Q: What are the target and the starting binder?

A: The target is a PTS sugar transporter subunit IIA from Erysipelotrichales, possibly a single domain of it: MKFLKHIKKENIFVGDSTVVSPVEGIFVSANKINDPIFGEEMLGQTIGFVPIGKEIVCPVNGVVEMIFPTGHAFGIRGNDGNGYLVHIGINTVNLNGKGFNVYLKENQKVKAGQLAVKIDLDEIKRQGYDDTVILIVSEKGKEDFKVNYLDIDYVEKGQIINNI

The starting design is a 69-residue minibinder: MKRIVMKPDFKTNDEQLYRLVIKGLRQQLKEALRGFSDEQVEEALEEFDRQMAGFDPENPKFEVEIELD

A model of the two together, with the target as the first chain:
Amino acid sequence: MKFLKHIKKENIFVGDSTVVSPVEGIFVSANKINDPIFGEEMLGQTIGFVPIGKEIVCPVNGVVEMIFPTGHAFGIRGNDGNGYLVHIGINTVNLNGKGFNVYLKENQKVKAGQLAVKIDLDEIKRQGYDDTVILIVSEKGKEDFKVNYLDIDYVEKGQIINNI
Amino acid sequence: MKRIVMKPDFKTNDEQLYRLVIKGLRQQLKEALRGFSDEQVEEALEEFDRQMAGFDPENPKFEVEIELD
């Protein structure tokens, strides 16, 4: 088993229309997220993941457009022209950066599956926060754009989650 | 005269998240003004920006009302 992991997916190139899971976890539809901003998709097309893994990766090939000061959220301008937001947990701004180790820089070119943030799940849970990792199409490159997500439940970090 | 009222039901003390929601509301306003003149759209968006410019984490503004001639 350990030998097979030496042939890792980090050498796999994904296309510019591909979206990958930002985390190892369990899929959650937007309407199951207990927060009106995310649950009502106020920021755009929204899905979530209850995290199992502690590493958050970039969901698309693109350029880092925004990093929230406390590291609990970041935005990527996809090479497909869409804006993508990854928001880690709910109300996690109140951790004041505790539990978020950011590996991204603004204006950095990134690839889908590239490490973005390492999170301390134990600290997030200990402080009583919902740790759902939320992926949002926050700006559309085309007026009617929607990601066509696959019907999945468990996902690996960096797993392809859309149909082209 | 026409009036557009936006009353989203949310609260946040996260200013960056607030700004993203306000940006989305601004786009919704722009889409609601499809068919108006460029000057009417520009005036409405400027008024929206004026009403939503501040952020008070204790009492953030969520409602906006825009009147058109």

All structures and binding effects here are computed predictions, not measurements.

Q: Where does the binder sit?

A: Its first strand, first helix and the loop between them cover a hydrophobic patch of the target that includes Ile37, Phe38, Met42, Leu43, Phe68 and Leu85. The target's His72, Asn94 and several glutamates offer polar partners.

Q: The first mutant is I4V/K11E/G24A. What does it do?

A: In the binder, strand residue Ile4 and helix residue Gly24 have no lasting contact with the target, while Lys11, also on the strand, grazes the target's Ile37. The modelled interface improves, and this mutant becomes the parent. Val4 and Glu11 add no contacts, but Ala24 reaches the target's Leu43. Its methyl group may fill a gap and steady the helix, though the swaps are not tested separately.

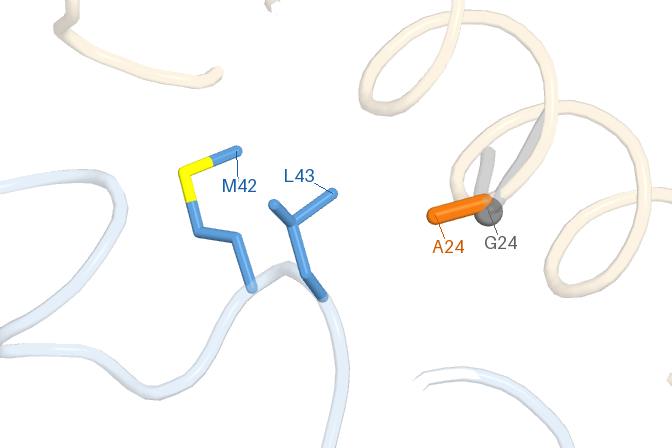
G24A beside the target's Met42 and Leu43, with the old side chain gray, the new one orange and target residues blue. These views use one predicted model apiece and draw its polar contacts as dashes; some don't hold up in repeat predictions, and the text doesn't count them.

Q: What about F10I?

A: Phe10, on the binder's strand, lies against the target's Ile37 and Met42. Predicted binding is essentially unchanged, so the parent stays. Ile10 keeps both partners and adds Pro36, suggesting that an aromatic ring is not required here.

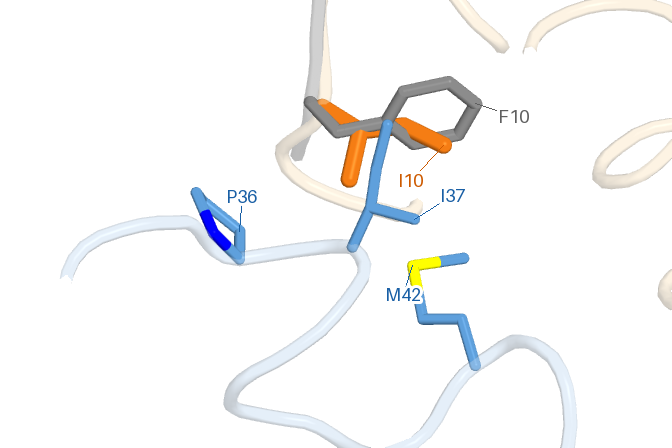
F10I with the target's Pro36, Ile37 and Met42.

Q: And L17P?

A: The binder's helical Leu17 rests on the target's Ile37 and Phe38. The mutant ranks far worse, with no reliable placement on the target. Proline lacks the amide hydrogen a helix uses, so it probably distorts the backbone while also removing leucine's reach.

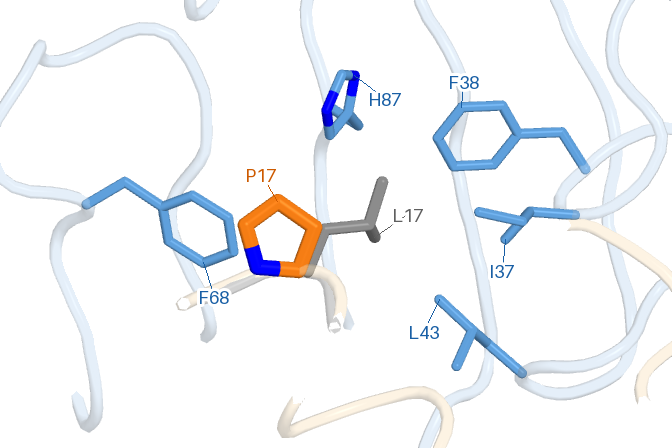
L17P laid onto the earlier design's pose, near the target's Ile37, Phe38 and His87.

Q: How does L17F/K23R fare?

A: Besides Leu17, this changes Lys23 on the same helix, which forms a salt bridge with the target's Glu139. It scores far below the parent. Arg23 keeps the bridge, and Phe17 adds the target's Leu43 and His87, but the binder's Phe10 loses Met42 and its Thr12 loses Ile37. The larger ring may push the strand away, although the arginine could share the blame.

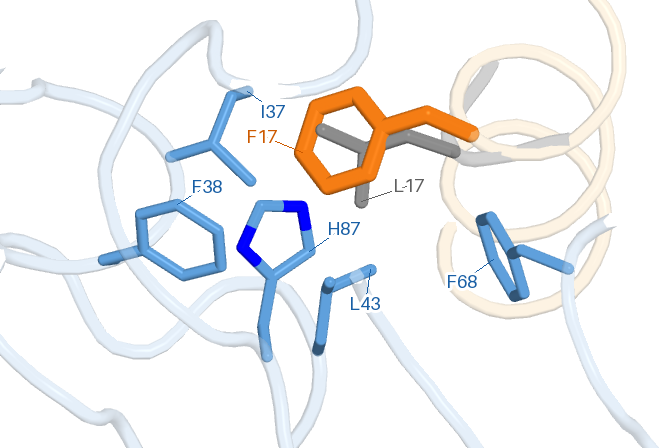
L17F among the target's Ile37, Phe38, Leu43, Phe68 and His87.

Q: What happens with D14P?

A: Asp14, in the binder's loop, hydrogen-bonds to the target's His72 and touches Phe68 and Val93. The modelled interface deteriorates sharply, and the binder's position becomes uncertain. Proline cannot make that side-chain hydrogen bond, and it may also bend the approach to the helix.

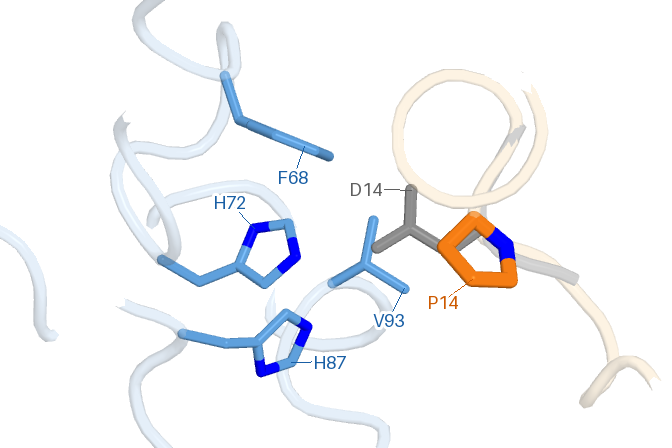
D14P with the target's Phe68, His72, His87 and Val93.

Q: What does the charge reversal R34E do?

A: The binder's loop residue Arg34 pairs with the target's Glu143. The mutant ranks about level with the parent and is not kept. Glu34 finds no stable partner, so that salt bridge seems to contribute little, perhaps because it is exposed to water.

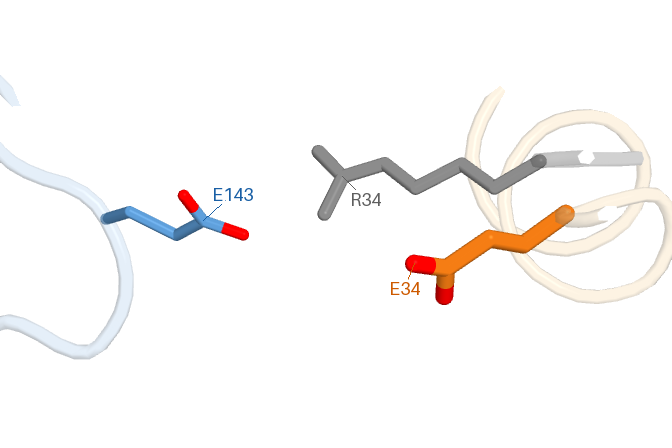
R34E and the target's Glu143.

Q: How about D9S/Q28R?

A: The binder's Asp9, on the strand, only brushes the target's Pro36, and Gln28, on the helix, only brushes Met42. Predicted binding is greatly improved, making this the new parent. Arg28 lies along Met42 and hydrogen-bonds to the target backbone at Glu41 and Met42, while the binder's Leu17 gains His87. Ser9 touches the target only lightly. Arginine's long reach and hydrogen-bond donors offer a likely explanation, but removing Asp9's charge near an acidic loop may help too.

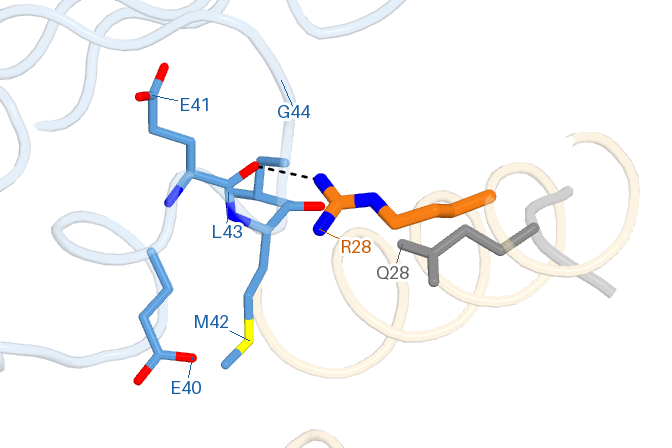
Q28R beside the target's Glu40, Glu41, Met42, Leu43 and Gly44.

Q: What comes of D14T/L20Y/K23S?

A: In the binder, Asp14 bonds to the target's His72, Lys23 pairs with Glu139, and helical Leu20 sits against Met66, Phe68 and Leu85. The combination is computed to be highly unfavorable, and no dependable binding pose emerges. It removes charged partners and puts a larger, partly polar ring in a hydrophobic spot; any of these could be responsible.

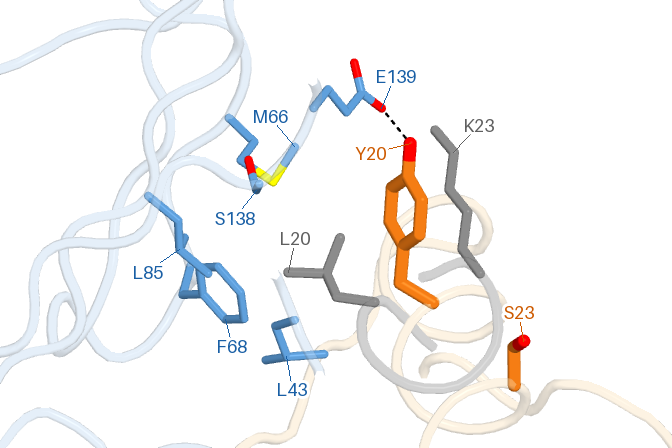
L20Y and K23S near the target's Met66, Phe68, Leu85 and Glu139.

Q: And T12M?

A: Thr12, on the binder's strand, leans on the target's Ile37. This mutant ranks much worse. Met12 still touches Ile37, but the binder's Leu17 no longer does. The longer side chain may crowd its neighbor, and it gives up threonine's strand-favoring branched shape.

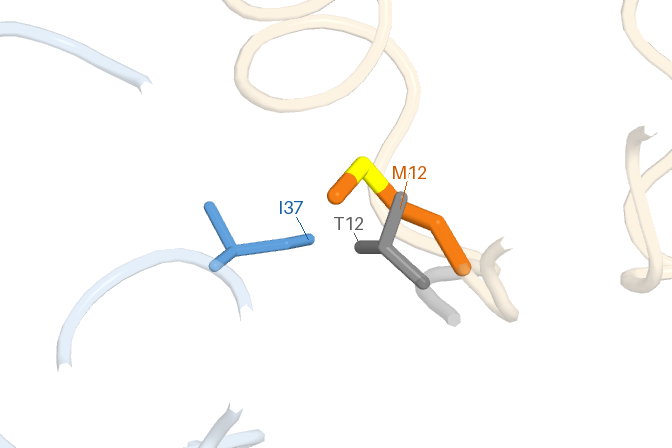
T12M against the target's Ile37.

Q: What is the result of F10H/R28L?

A: The binder's Phe10 covers the target's Ile37 and Met42, and Arg28 holds the backbone of Glu41 and Met42. Predicted binding is greatly reduced. His10 touches Pro36 and Met42 and hydrogen-bonds to Glu40, but both it and the binder's Leu17 lose Ile37. Leu28 makes no persistent contact. Losing the backbone bonds and uncovering Ile37 are both plausible costs.

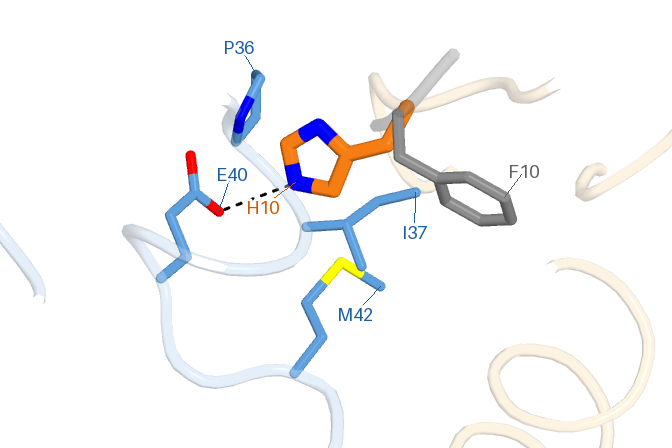
F10H with the target's Pro36, Ile37, Glu40 and Met42.

Q: Where does Q16L/L17I/A24F land?

A: All are on the binder's helix, where Gln16 meets the target's Phe68, Leu17 meets Ile37, Phe38 and His87, and Ala24 meets Leu43. The mutant scores well below the parent, by a large margin. Leu16 adds Met66, Ile17 keeps its partners, and Phe24 shifts to Met42. The binder's Asp14 gains a hydrogen bond to His87 and its Leu20 gains Leu43, but its Phe10, Thr12 and Asp14 lose Met42, Ile37 and Phe68, respectively. Bulk at position 24 may reseat the helix, though no swap is isolated.

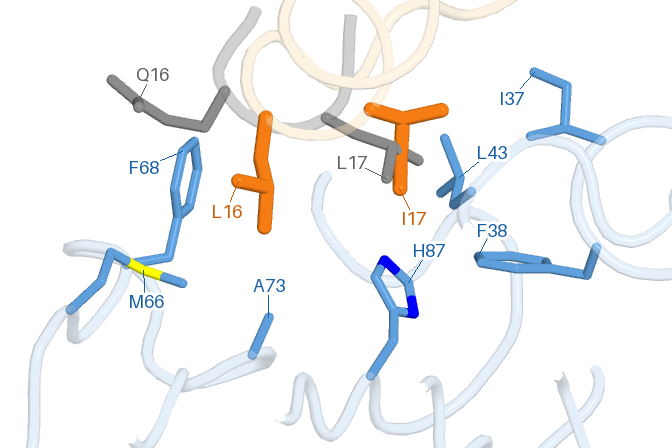
L17I and Q16L near the target's Ile37, Phe38, Met66, Phe68 and His87.

Q: What does P8K do?

A: Pro8, on the binder's strand, makes only glancing contact with the target's Met42. The swap is computed to be favorable and joins the parent. Lys8 forms a salt bridge with the target's Glu40 and lies against Met42. Lysine probably suits this spot because its charged tip and hydrocarbon stem each find a partner.

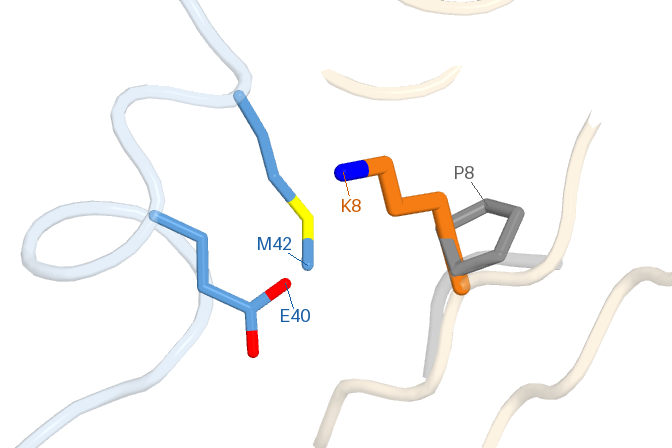
P8K with the target's Glu40 and Met42.

Q: And N13V/V21A/A24I?

A: The binder's loop residue Asn13 hydrogen-bonds to the target's Asn94. On the helix, Val21 touches the target's Ile37 and Leu43, and Ala24 touches Leu43. The modelled interface deteriorates severely. Val13 cannot make the hydrogen bond, Ala21 hardly reaches Leu43, and Ile24 contacts Leu43 and Ser138. The binder's Lys8, Asp14 and Leu20 also lose Glu40, Phe68 and Met66, respectively. A hollow at 21 and extra bulk at 24 might tilt the helix, but the lost bond may matter too.

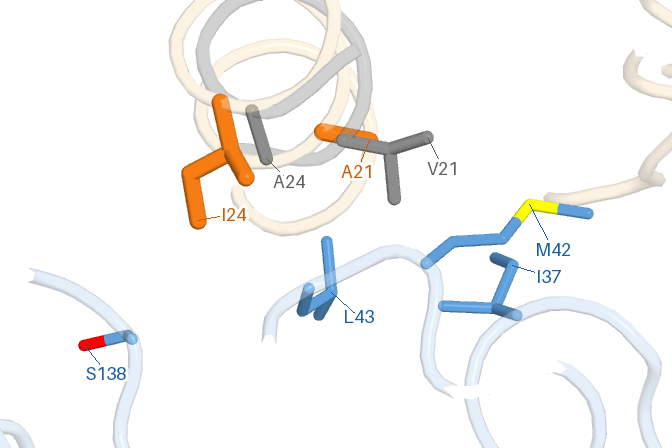
A24I and V21A with the target's Ile37, Met42, Leu43 and Ser138.

Q: How does N13Q/E31M compare?

A: The binder's Asn13 bonds to the target's Asn94, while Glu31, on the helix, skims Lys140. Predicted binding is about the same, and the parent is retained. Gln13 preserves the hydrogen bond, as a similar amide might, and Met31 touches the target's Glu143 without evident benefit.

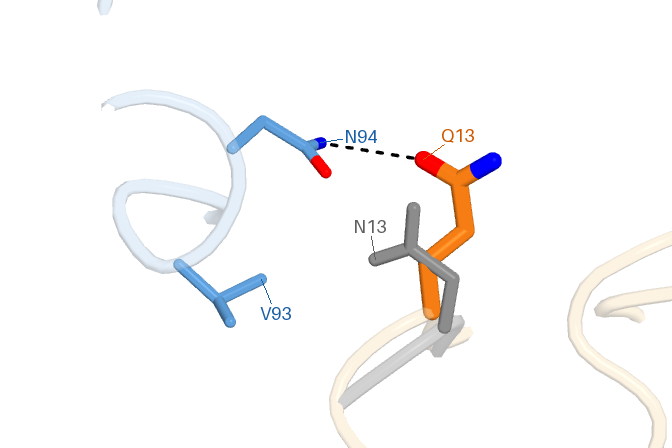
N13Q beside the target's Val93 and Asn94.

Q: What about K8A/N13D/Q16F?

A: In the binder, Lys8 engages the target's Glu40 and Met42, Asn13 bonds to Asn94, and Gln16 rests on Phe68 and Pro69. The mutant ranks worse. Asp13 and Phe16 keep those partners, whereas Ala8 falls out of contact. That loss is the likeliest cause, given the earlier result with P8K, though the other swaps may contribute.

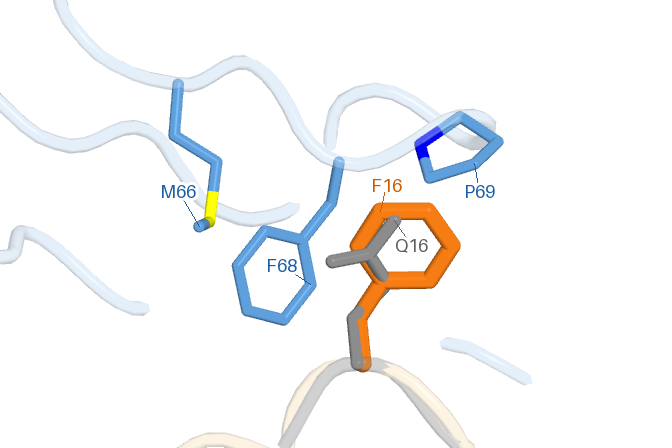
Q16F with the target's Met66, Phe68 and Pro69.

Q: And L17V?

A: The binder's Leu17 spans the target's Ile37, Phe38 and His87. With valine, the design scores below the parent. Val17 reaches only Ile37, while the binder's Lys8 loses Glu40 and Met42 and its Asp14 loses Phe68. Valine seems too short, and since phenylalanine and isoleucine also appear only in lower-ranking mutants, leucine's particular shape probably matters.

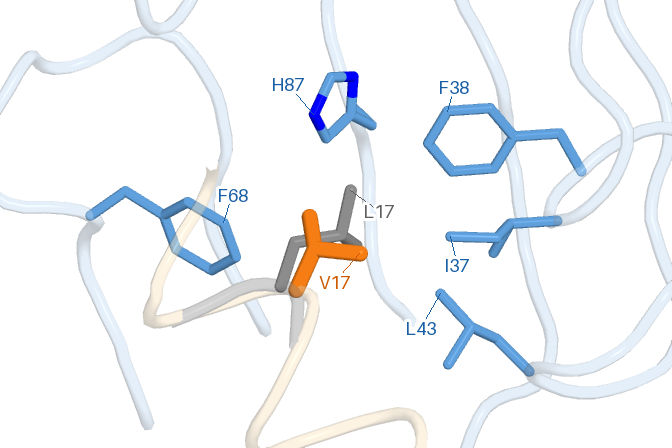
L17V among the target's Ile37, Phe38, Leu43, Phe68 and His87.

Q: What happens with F10Y/E11D?

A: On the binder's strand, Phe10 contacts the target's Ile37 and Met42, and Glu11 lightly touches Asp35 and Ile37. Predicted binding is reduced. Tyr10 adds Pro36 and a hydrogen bond to Glu40, and Asp11 still grazes Ile37. However, the binder's Lys8 loses Glu40 and Met42, and its Leu17 loses His87. The hydroxyl may compete with Lys8 for Glu40, although Asp11 could also unsettle the strand.

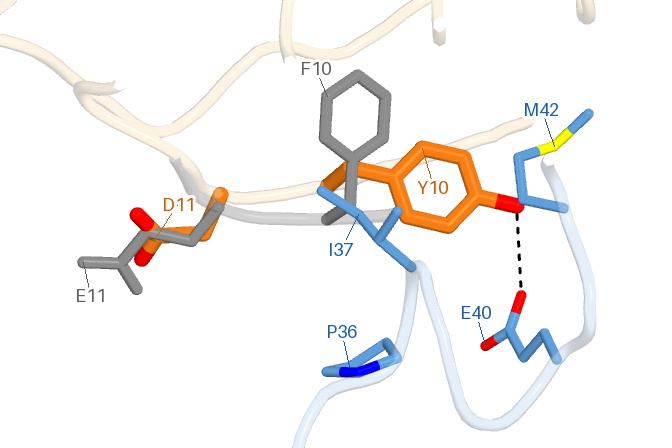
F10Y and E11D with the target's Pro36, Ile37, Glu40 and Met42.

Q: What does L25E do?

A: Leu25, on the binder's helix, sits against the target's Met42. The swap is computed to be unfavorable. Glu25 still touches Met42, but the binder's Lys8 loses its bridge to Glu40 and its Leu17 loses His87. A negative charge is probably a poor match for a methionine flanked by acidic residues.

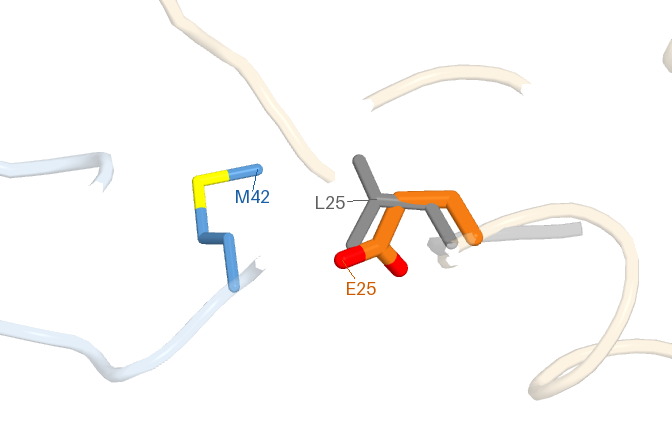
L25E against the target's Met42.

Q: Which design comes out best overall?

A: The parent carrying I4V/P8K/D9S/K11E/G24A/Q28R ranks far better than the start, and its interface is predicted with confidence. Its sequence is: MKRVVMKKSFETNDEQLYRLVIKALRQRLKEALRGFSDEQVEEALEEFDRQMAGFDPENPKFEVEIELD

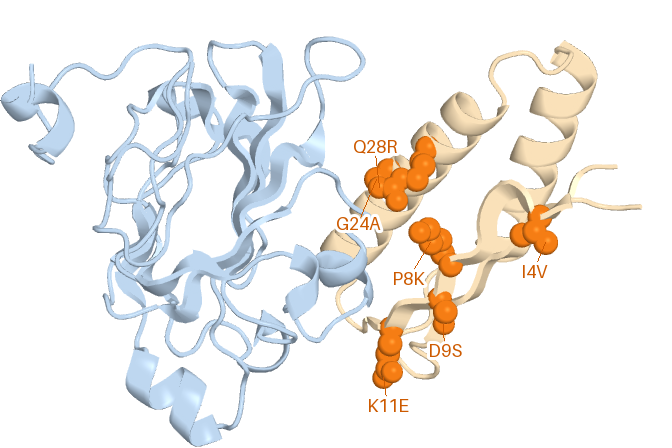
The final complex, with the target pale blue, the binder pale orange and side chains that differ from the start as orange spheres.

Q: So what does this target want from a binder?

A: The predictions favor a closely fitted hydrophobic center. On the binder, that means leucine at 17 and 25, phenylalanine or isoleucine at 10, and compact threonine at 12, covering the target's Ile37, Phe38 and Met42. Leu20, Val21 and a small Ala24 complete the fit, though the evidence for them comes from combined swaps.

Around that center, they favor the binder's Lys8 facing the target's Glu40, Arg28 reaching the backbone of Glu41 and Met42, Asp14 at His72, and a hydrogen-bonding side chain at 13 for Asn94. The binder's Lys23 pairs with Glu139, but its contribution is never isolated, and the salt bridge from Arg34 appears dispensable.

They disfavor proline at binder positions 14 and 17, methionine at 12, valine at 17 and negative charge at 25. With less certainty, they also disfavor polar rings at 10 and bulky groups at 17, 20 or 24. A new contact often fails to pay when neighboring ones are lost.